# Side-chain swaps in a minibinder against a DsrE family protein

An isoleucine on one of the target's helices sat at the heart of this site, offering a nonpolar surface with polar residues on either flank. The target was a DsrE family protein from Tissierellia, and the binder was an 83-residue minibinder.

Target sequence: MKALIHVGEKSQWNIAVGNTKNLKVIHPNANVIIVVNSVAVRIFETPSDELTEQLKILHDLNAVVKLCKNALNSNNIDEDNLPEFTEVVPAGIAEIVERQNEGYAYVSP

Starting binder: MRIISMDEFIDQFAGNVDLDAADAEKLKDKIRGVPDPDKKIRIMRSIFHIFGVERAVAIVHDDGTIDVAFLDDDEYERFMREH

Backbone model:
């Protein structure tokens, strides 16, 4: 199972975390990538204790969290100040297309 | 119904997702490189959602080229009932 979860709005983040946990219960070896773009990248600007815990949980589940560089720039977020267990990709939409070409299912919570 | 090429569509709406011209060209190339027409259609559906574009459908031609059709309210309702 390969799933790409797209988070484009702040309200979708907690749903994406929950979906990843539930998917990993059913399919422990599922490949899960969460791609965050648009205004949703602002969640990572000033990480809360809750976000830090969520990122640790996702990391321990081998889920990958990818943030769109273009979105970070548009929101004036310095990628050098992002929390642990995040990755930056040049363009989130290109990541989404490439993963679907590789057989990932596109999920928008 | 108004129809434009995939290339024109991406260029027109790239700003909605902070996509610069170089990345827009890479995106077009990635989509063109997908060999499966059903996969091309699914990818384009995700693109419409990501760009925030409503009432659009992808047309994949036998040569693999892609056009985007914008549907009016009546056309869209008929399309959704049939598909």
């Amino acid at each position: 199972m390969k799933a790409l979860i797209h988070v484009g709005e702040k309200s979708q983040w907690n749903i994406a975390v929950g979906n990843t946990k539930n998917l990993k219960v059913i399919h422990p070896n599922a490949n899960v990538i969460i791609v965050v773009n648009s205004v949703a990248v602002r969640i990572f600007e000033t990480p809360s204790d809750e976000l830090t815990e969520q990122l640790k949980i996702l990391h321990d589940l081998n889920a990958v969290v990818k943030l769109c560089k273009n979105a970070l720039n548009s929101n004036n977020i310095d990628e050098d100040n992002l929390p642990e267990f995040t990755e930056v990709v040049p363009a989130g939409i290109a990541e989404i297309v490439e993963r679907q070409n590789e057989g990932y299912a596109y999920v928008s919570p | 119904m108004r129809i434009i090429s995939m290339d024109e569509f991406i260029d027109q709406f790239a700003g909605n997702v902070d996509l610069d011209a170089a990345d827009a060209e890479k995106l077009k190339d990635k989509i063109r490189g997908v060999p499966d027409p059903d996969k091309k259609i699914r990818i384009m559906r995700s693109i419409f959602h990501i760009f925030g574009v409503e009432r659009a459908v992808a047309i994949v031609h036998d040569d693999g080229t892609i056009d985007v059709a914008f549907l009016d309210d009546d056309e869209y309702e008929r399309f959704m009932r049939e598909h």

That isoleucine was the target's I93. Binder helices 2 and 3 covered it and nearby V97, helix 3 extended to target Q100, Y106 and S108, and a binder loop met target N70 and S74. All structures and shifts in binding came from computation, with nothing measured. In each round, a script made swaps in the parent sequence, meaning the best binder up to that point.

## The loop before helix 2 and the helical face

Round 1 made L19->S, replacing a loop leucine that rested against target I93. The swap was expected to help, and it entered the parent sequence. The serine only grazed target N70 and I93, while binder D18 lost its backbone hydrogen bond to N70 and settled against target S74. A small polar residue may have let the loop sit more comfortably.

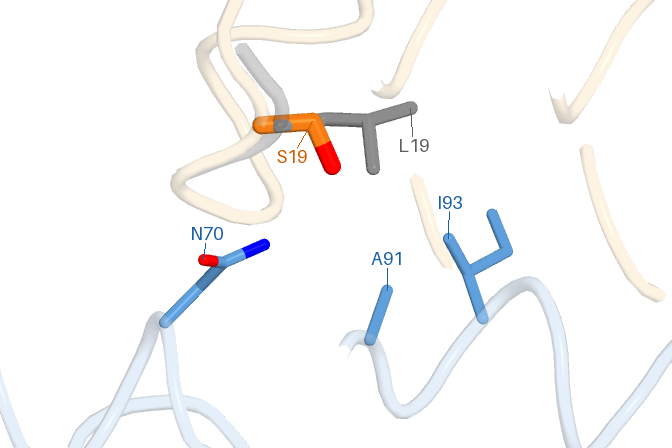
L19->S near target N70, A91 and I93, with the old side chain in gray, the new one in orange and target residues in blue. The close-ups each come from a single predicted structure, whose polar contacts are dashed; the description keeps to bonds found in a majority of the models.

Round 2 combined D18->E + R42->K + S46->G + F51->L. In the loop, D18 had touched target N70 and hydrogen-bonded to S74. On helix 3, R42 had brushed target Q100, S46 had hydrogen-bonded to Q100 and leaned on target Y106, and F51 had covered target I93. The set was predicted to destabilize the complex severely and was dropped. No reliable binding arrangement emerged, so no swap could be singled out, although glycine generally weakens a helix.

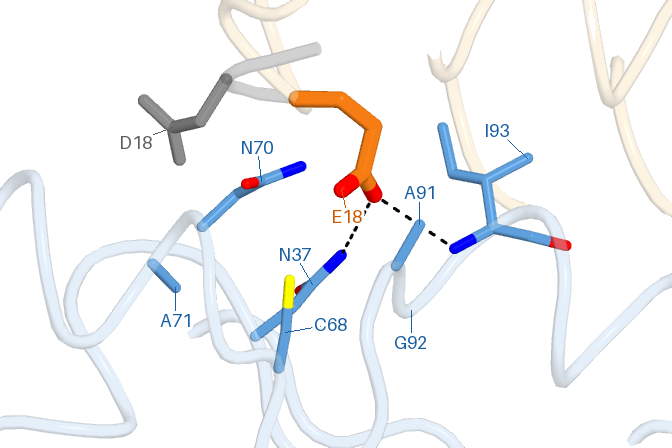
D18->E, with target residues including N37, N70, A71 and I93.

Round 3 tried I43->R on helix 3, where the isoleucine lay against target V97 and Q100. This variant was expected to be a much weaker binder and was discarded. Its placement on the target was uncertain, but a long, charged side chain probably suited the nonpolar surface of V97 poorly.

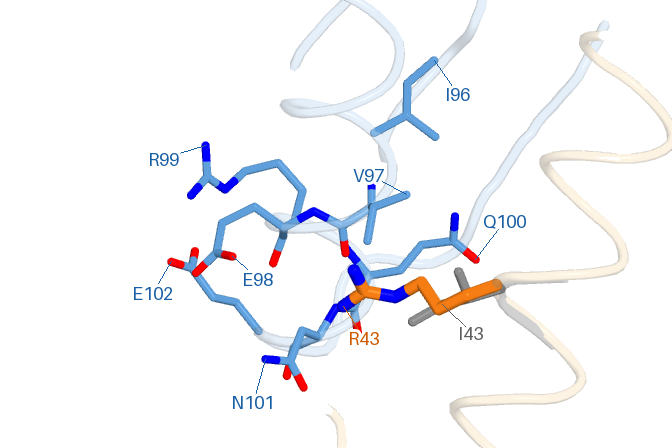
I43->R laid onto the parent's pose, near target V97, Q100 and N101.

In round 4, L27->M changed a helix 2 leucine that spanned target I93 and V97. It was expected to hurt badly, so leucine stayed. Methionine kept I93 but lost V97, and binder F51 also came off I93, although binder D23 gained contact with target A91. The branched shape of leucine may have filled this space in a way that a flexible, unbranched chain could not.

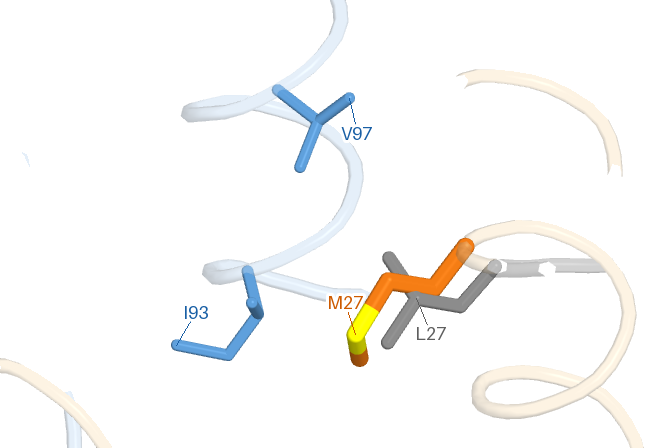
L27->M beside target I93 and V97.

Round 5 tested S46->I, at the helix 3 serine that hydrogen-bonded to target Q100 and touched Y106. The swap was predicted to destabilize the complex greatly and was not kept. Isoleucine reached both target residues but could not make the hydrogen bond. Binder D18 also stopped packing against target S74, and binder I31 left target V97, suggesting that the extra bulk shifted the fit.

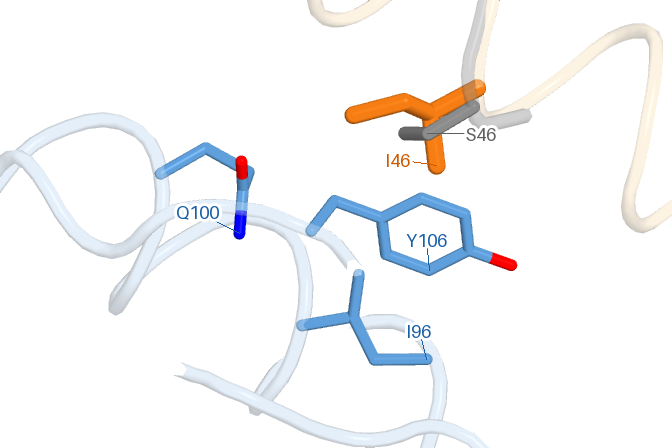
S46->I among target I96, Q100 and Y106.

## Along the target helix from A94 to N101

Round 6 made K30->L on helix 2. The lysine touched target A94, though its starting salt bridge to target E98 was no longer evident in the parent. The result was expected to be a stronger binder and became the parent sequence. Leucine lay against both A94 and E98, while binder I31 slipped off target V97. A nonpolar side chain plausibly suited the alanine methyl group and the carbon stem of the glutamate.

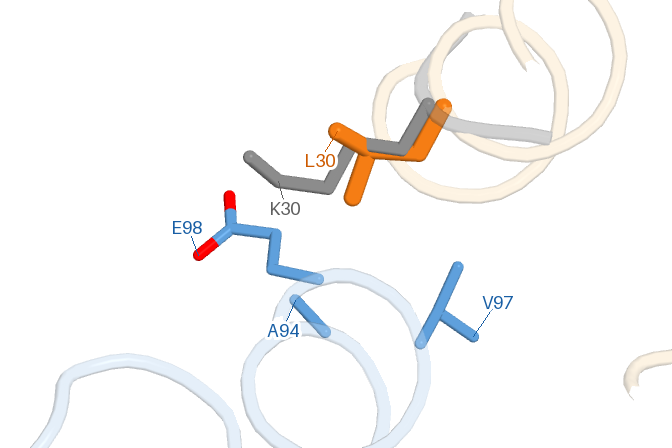
K30->L next to target A94, V97 and E98.

Round 7 brought K26->Q + K39->R + I43->L + S46->A. On helix 2, K26 had only skimmed target E98. On helix 3, K39 had touched target N101 and hydrogen-bonded to its backbone, I43 had covered target V97 and Q100, and S46 had engaged target Q100 and Y106. Together the swaps were expected to hurt greatly, and none was retained. There was no dependable structure to inspect, but the missing serine hydroxyl and the altered branching at position 43 were both possible causes.

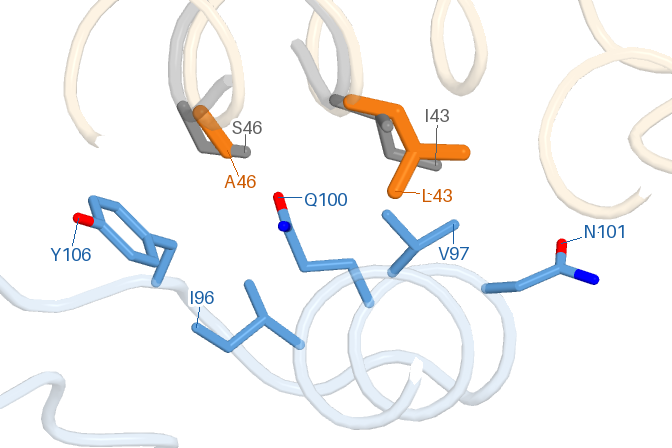
I43->L + S46->A laid onto the parent's pose, near target V97, Q100 and Y106.

Round 8 took K39->R alone, at the lysine that reached the backbone of target N101. Binding was predicted to stay about the same, and the parent kept its lysine. Arginine reproduced both the hydrogen bond and the packing, so either long, basic side chain seemed adequate. That pointed to the other swaps, or their combination, as the trouble in round 7.

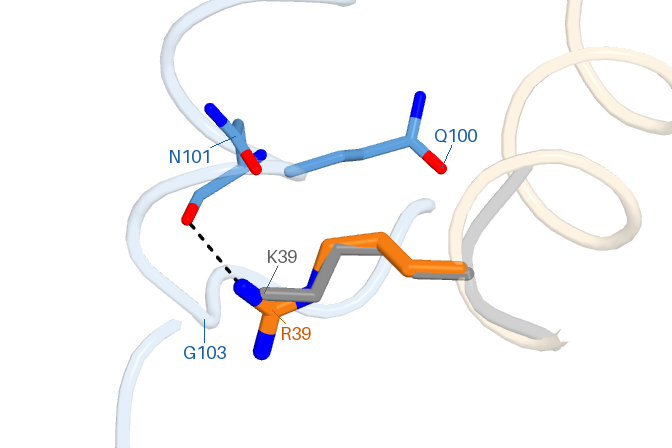
K39->R beside target Q100, N101 and G103.

## The patch around target H6, I93 and Y106

Round 9 combined V17->I + L27->Y + I31->V + I50->N. V17 on helix 1 had touched target I93, L27 had bridged target I93 and V97, and I31 had just reached V97. I50 on helix 3 had nestled against target H6, I96 and Y106. The variant was expected to be a far weaker binder and was set aside. It could not be placed with confidence. Tyrosine may have crowded the interface, or asparagine may have buried an unpaired polar group.

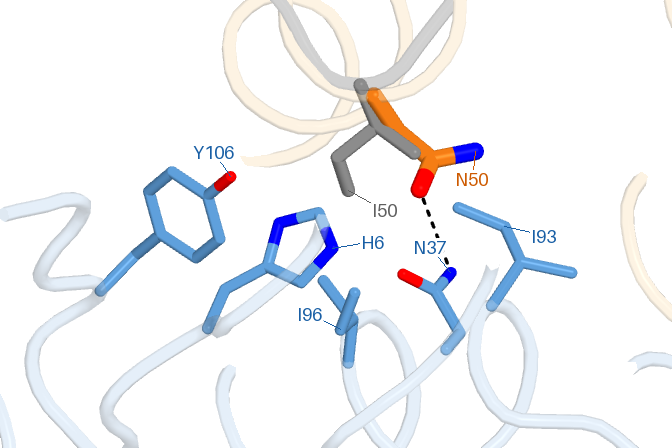
I50->N among target H6, N37, I93, I96 and Y106.

Round 10 made I50->V, trimming a carbon from the side chain that met target H6, I96 and Y106. This was predicted to stabilize the complex and was carried forward. Valine kept H6 and Y106 and touched target I93 in place of I96, while binder V34 drew away from target N101. The smaller nonpolar group perhaps let helix 3 seat better.

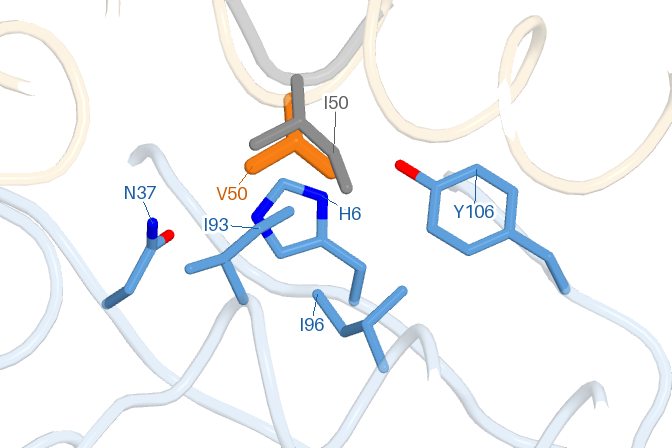
I50->V among target H6, N37, I93, I96 and Y106.

## The binder loops and helix 3

Round 11 tried S19->G at the loop serine, which made only glancing contact with target N70 and I93. The swap was expected to hurt, and serine remained. Glycine had no lasting contact, binder V17 lost target I93, and binder D18 traded its hydrogen bond with target S74 for one to the backbone of target S38. Position 19 therefore seemed to matter through loop shape, which glycine may have loosened.

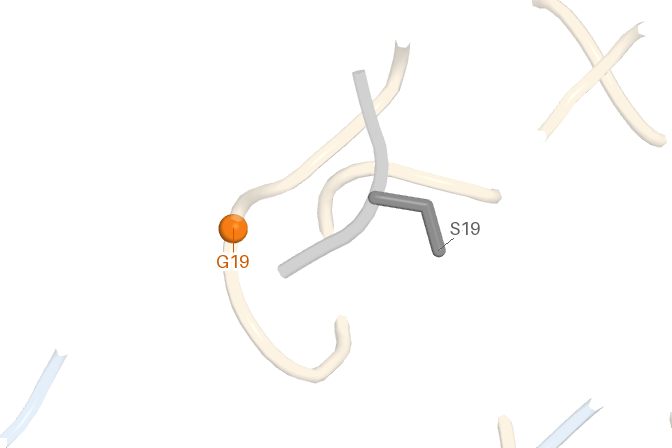
S19->G, with the parent binder laid onto the variant's pose and no target residue near enough to show.

Round 12 introduced D18->T + I43->T + S46->P + F51->H. D18 had contacted target N70, A71 and S74, hydrogen-bonding to the last. I43 had met target V97 and Q100, S46 target Q100 and Y106, and F51 target I93. Predicted to destabilize the complex heavily, the set was rejected. No trustworthy arrangement was found. Proline could have disrupted helix 3, and the more polar residues at 43 and 51 could have eroded its hydrophobic face.

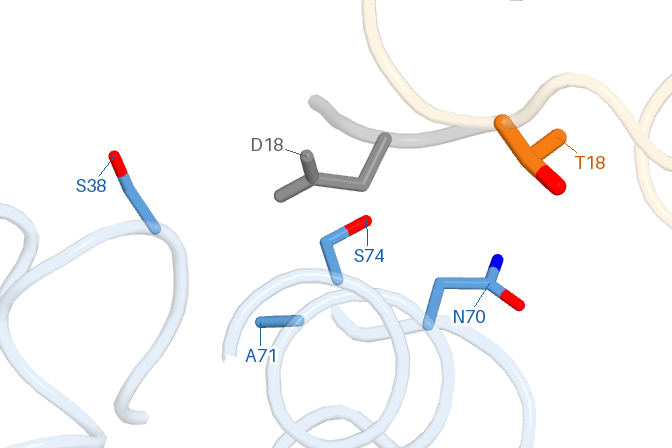
D18->T laid onto the parent's pose, near target S38, N70, A71 and S74.

In round 13 the swaps were L30->V + V34->S + I43->L + V50->N. L30 had rested on target A94 and E98, and loop residue V34 had scarcely reached target N101. I43 had covered target V97 and Q100, and V50 target H6, I93 and Y106. A much weaker binder was expected, so the parent sequence stood. The binding geometry was unresolved. Both I43->L and asparagine at 50 had appeared in earlier unfavorable sets, but neither had been tested alone.

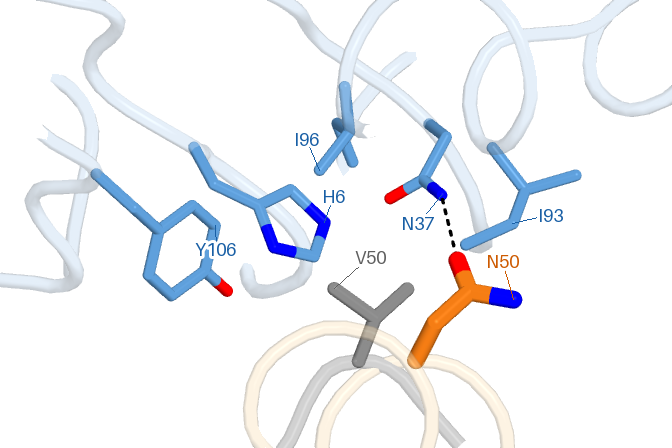
V50->N with target H6, N37, I93, I96 and Y106.

Round 14 isolated S46->A, at the serine that touched target Y106 and hydrogen-bonded to Q100. It was expected to hurt and was left out. Alanine held on to Y106 but lost Q100, while binder V34 regained target N101. Since alanine is small and favors helices, the lost hydrogen bond was the likeliest cost. Added bulk could explain the larger penalty for isoleucine in round 5.

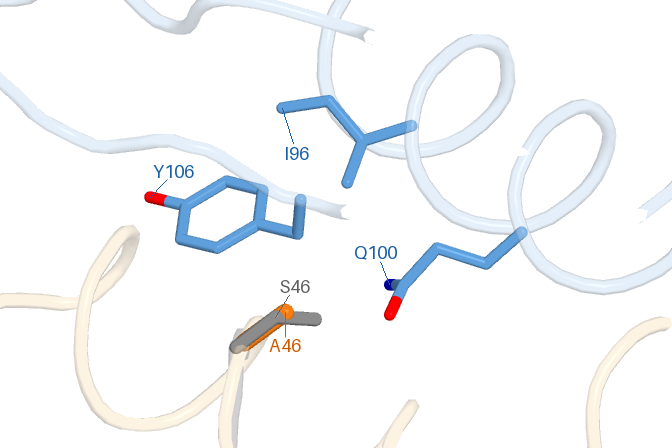
S46->A beside target I96, Q100 and Y106.

Round 15 made I47->V + F51->M + V57->I + D72->S. On helix 3, I47 had touched target V97 and F51 target I93, whereas V57 in strand 2 and D72 in a loop had no persistent target contact. The combination was predicted to stabilize the complex, and all four swaps joined the parent sequence. Binder V47 and M51 both lay against I93, binder I31 returned to V97, and positions 57 and 72 still made no lasting contact. Smaller or more pliable side chains may have fitted better around I93, though no single swap could take the credit.

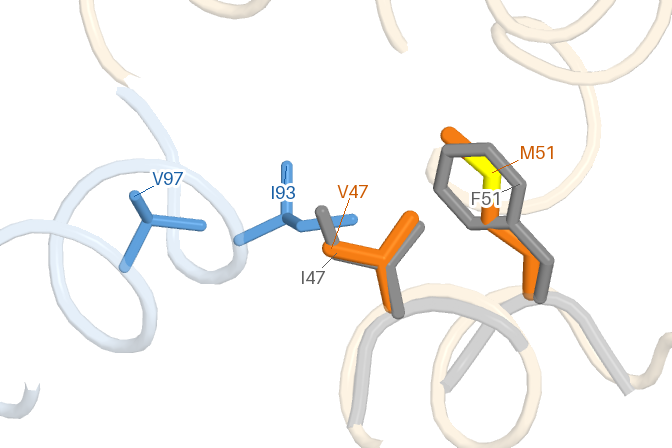
I47->V + F51->M next to target I93 and V97.

Round 16 tested S19->F + P37->G + K39->R + H49->R. S19 had lightly brushed target N70 and I93. On helix 3, P37 had no regular target partner, K39 had bonded to the backbone of target N101, and H49 had touched target Y106 and hydrogen-bonded to S108. These swaps were expected to hurt severely and were dropped. Yet binder F19 reached target A91 and I93, R39 added packing and a hydrogen bond with N101, and R49 kept the histidine's interactions. Elsewhere, binder D18, I31 and V50 lost target A71, V97 and I96, respectively. The contacts did not clearly explain so large a penalty.

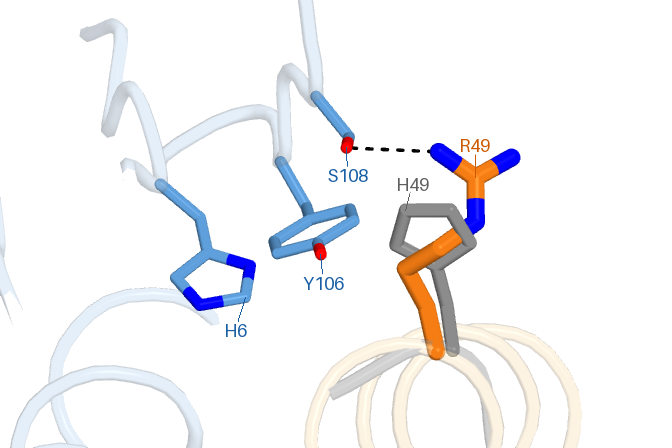
H49->R near target H6, Y106 and S108.

## The whole interface

The best design came from round 15 and carried L19->S + K30->L + I47->V + I50->V + F51->M + V57->I + D72->S. It was expected to be a far stronger binder than the starting design, and its interface was modelled with confidence.

Final binder: MRIISMDEFIDQFAGNVDSDAADAEKLKDLIRGVPDPDKKIRIMRSVFHVMGVERAIAIVHDDGTIDVAFLSDDEYERFMREH

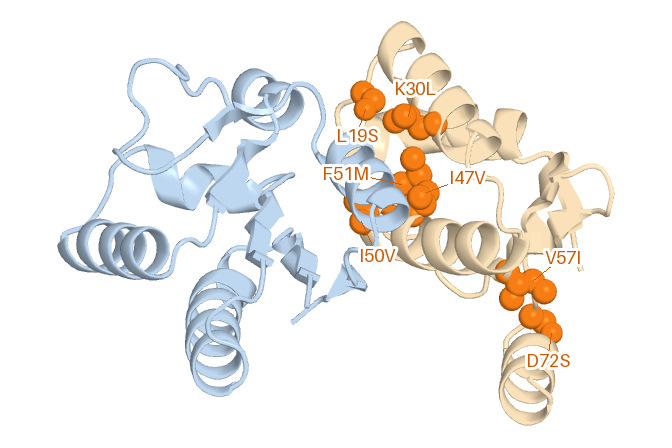
The final complex, with the target in pale blue, the binder in pale orange and side chains that differ from the start as orange spheres.

The predictions favored a closely fitted nonpolar face over target I93 and V97, built from binder V17, L27, I31, I43, V47 and M51. They also preferred leucine to lysine at binder position 30, against target A94 and E98, and valine to isoleucine at 50, against target H6, I93, I96 and Y106.

Around that core, they favored serine at binder position 46 to hydrogen-bond with target Q100, and serine over leucine or glycine at 19. Lysine or arginine served about equally at 39. Binder D18, D23 and H49 supplied hydrogen bonds to target S74, N70 and S108, respectively, although none was varied alone.

The clearest predicted things to avoid in the binder were arginine at 43, methionine at 27, glycine at 19 and nonpolar replacements at 46. Polar residues at 50 or 51, and glycine or proline at 46, also looked risky, but that evidence came only from combined swaps.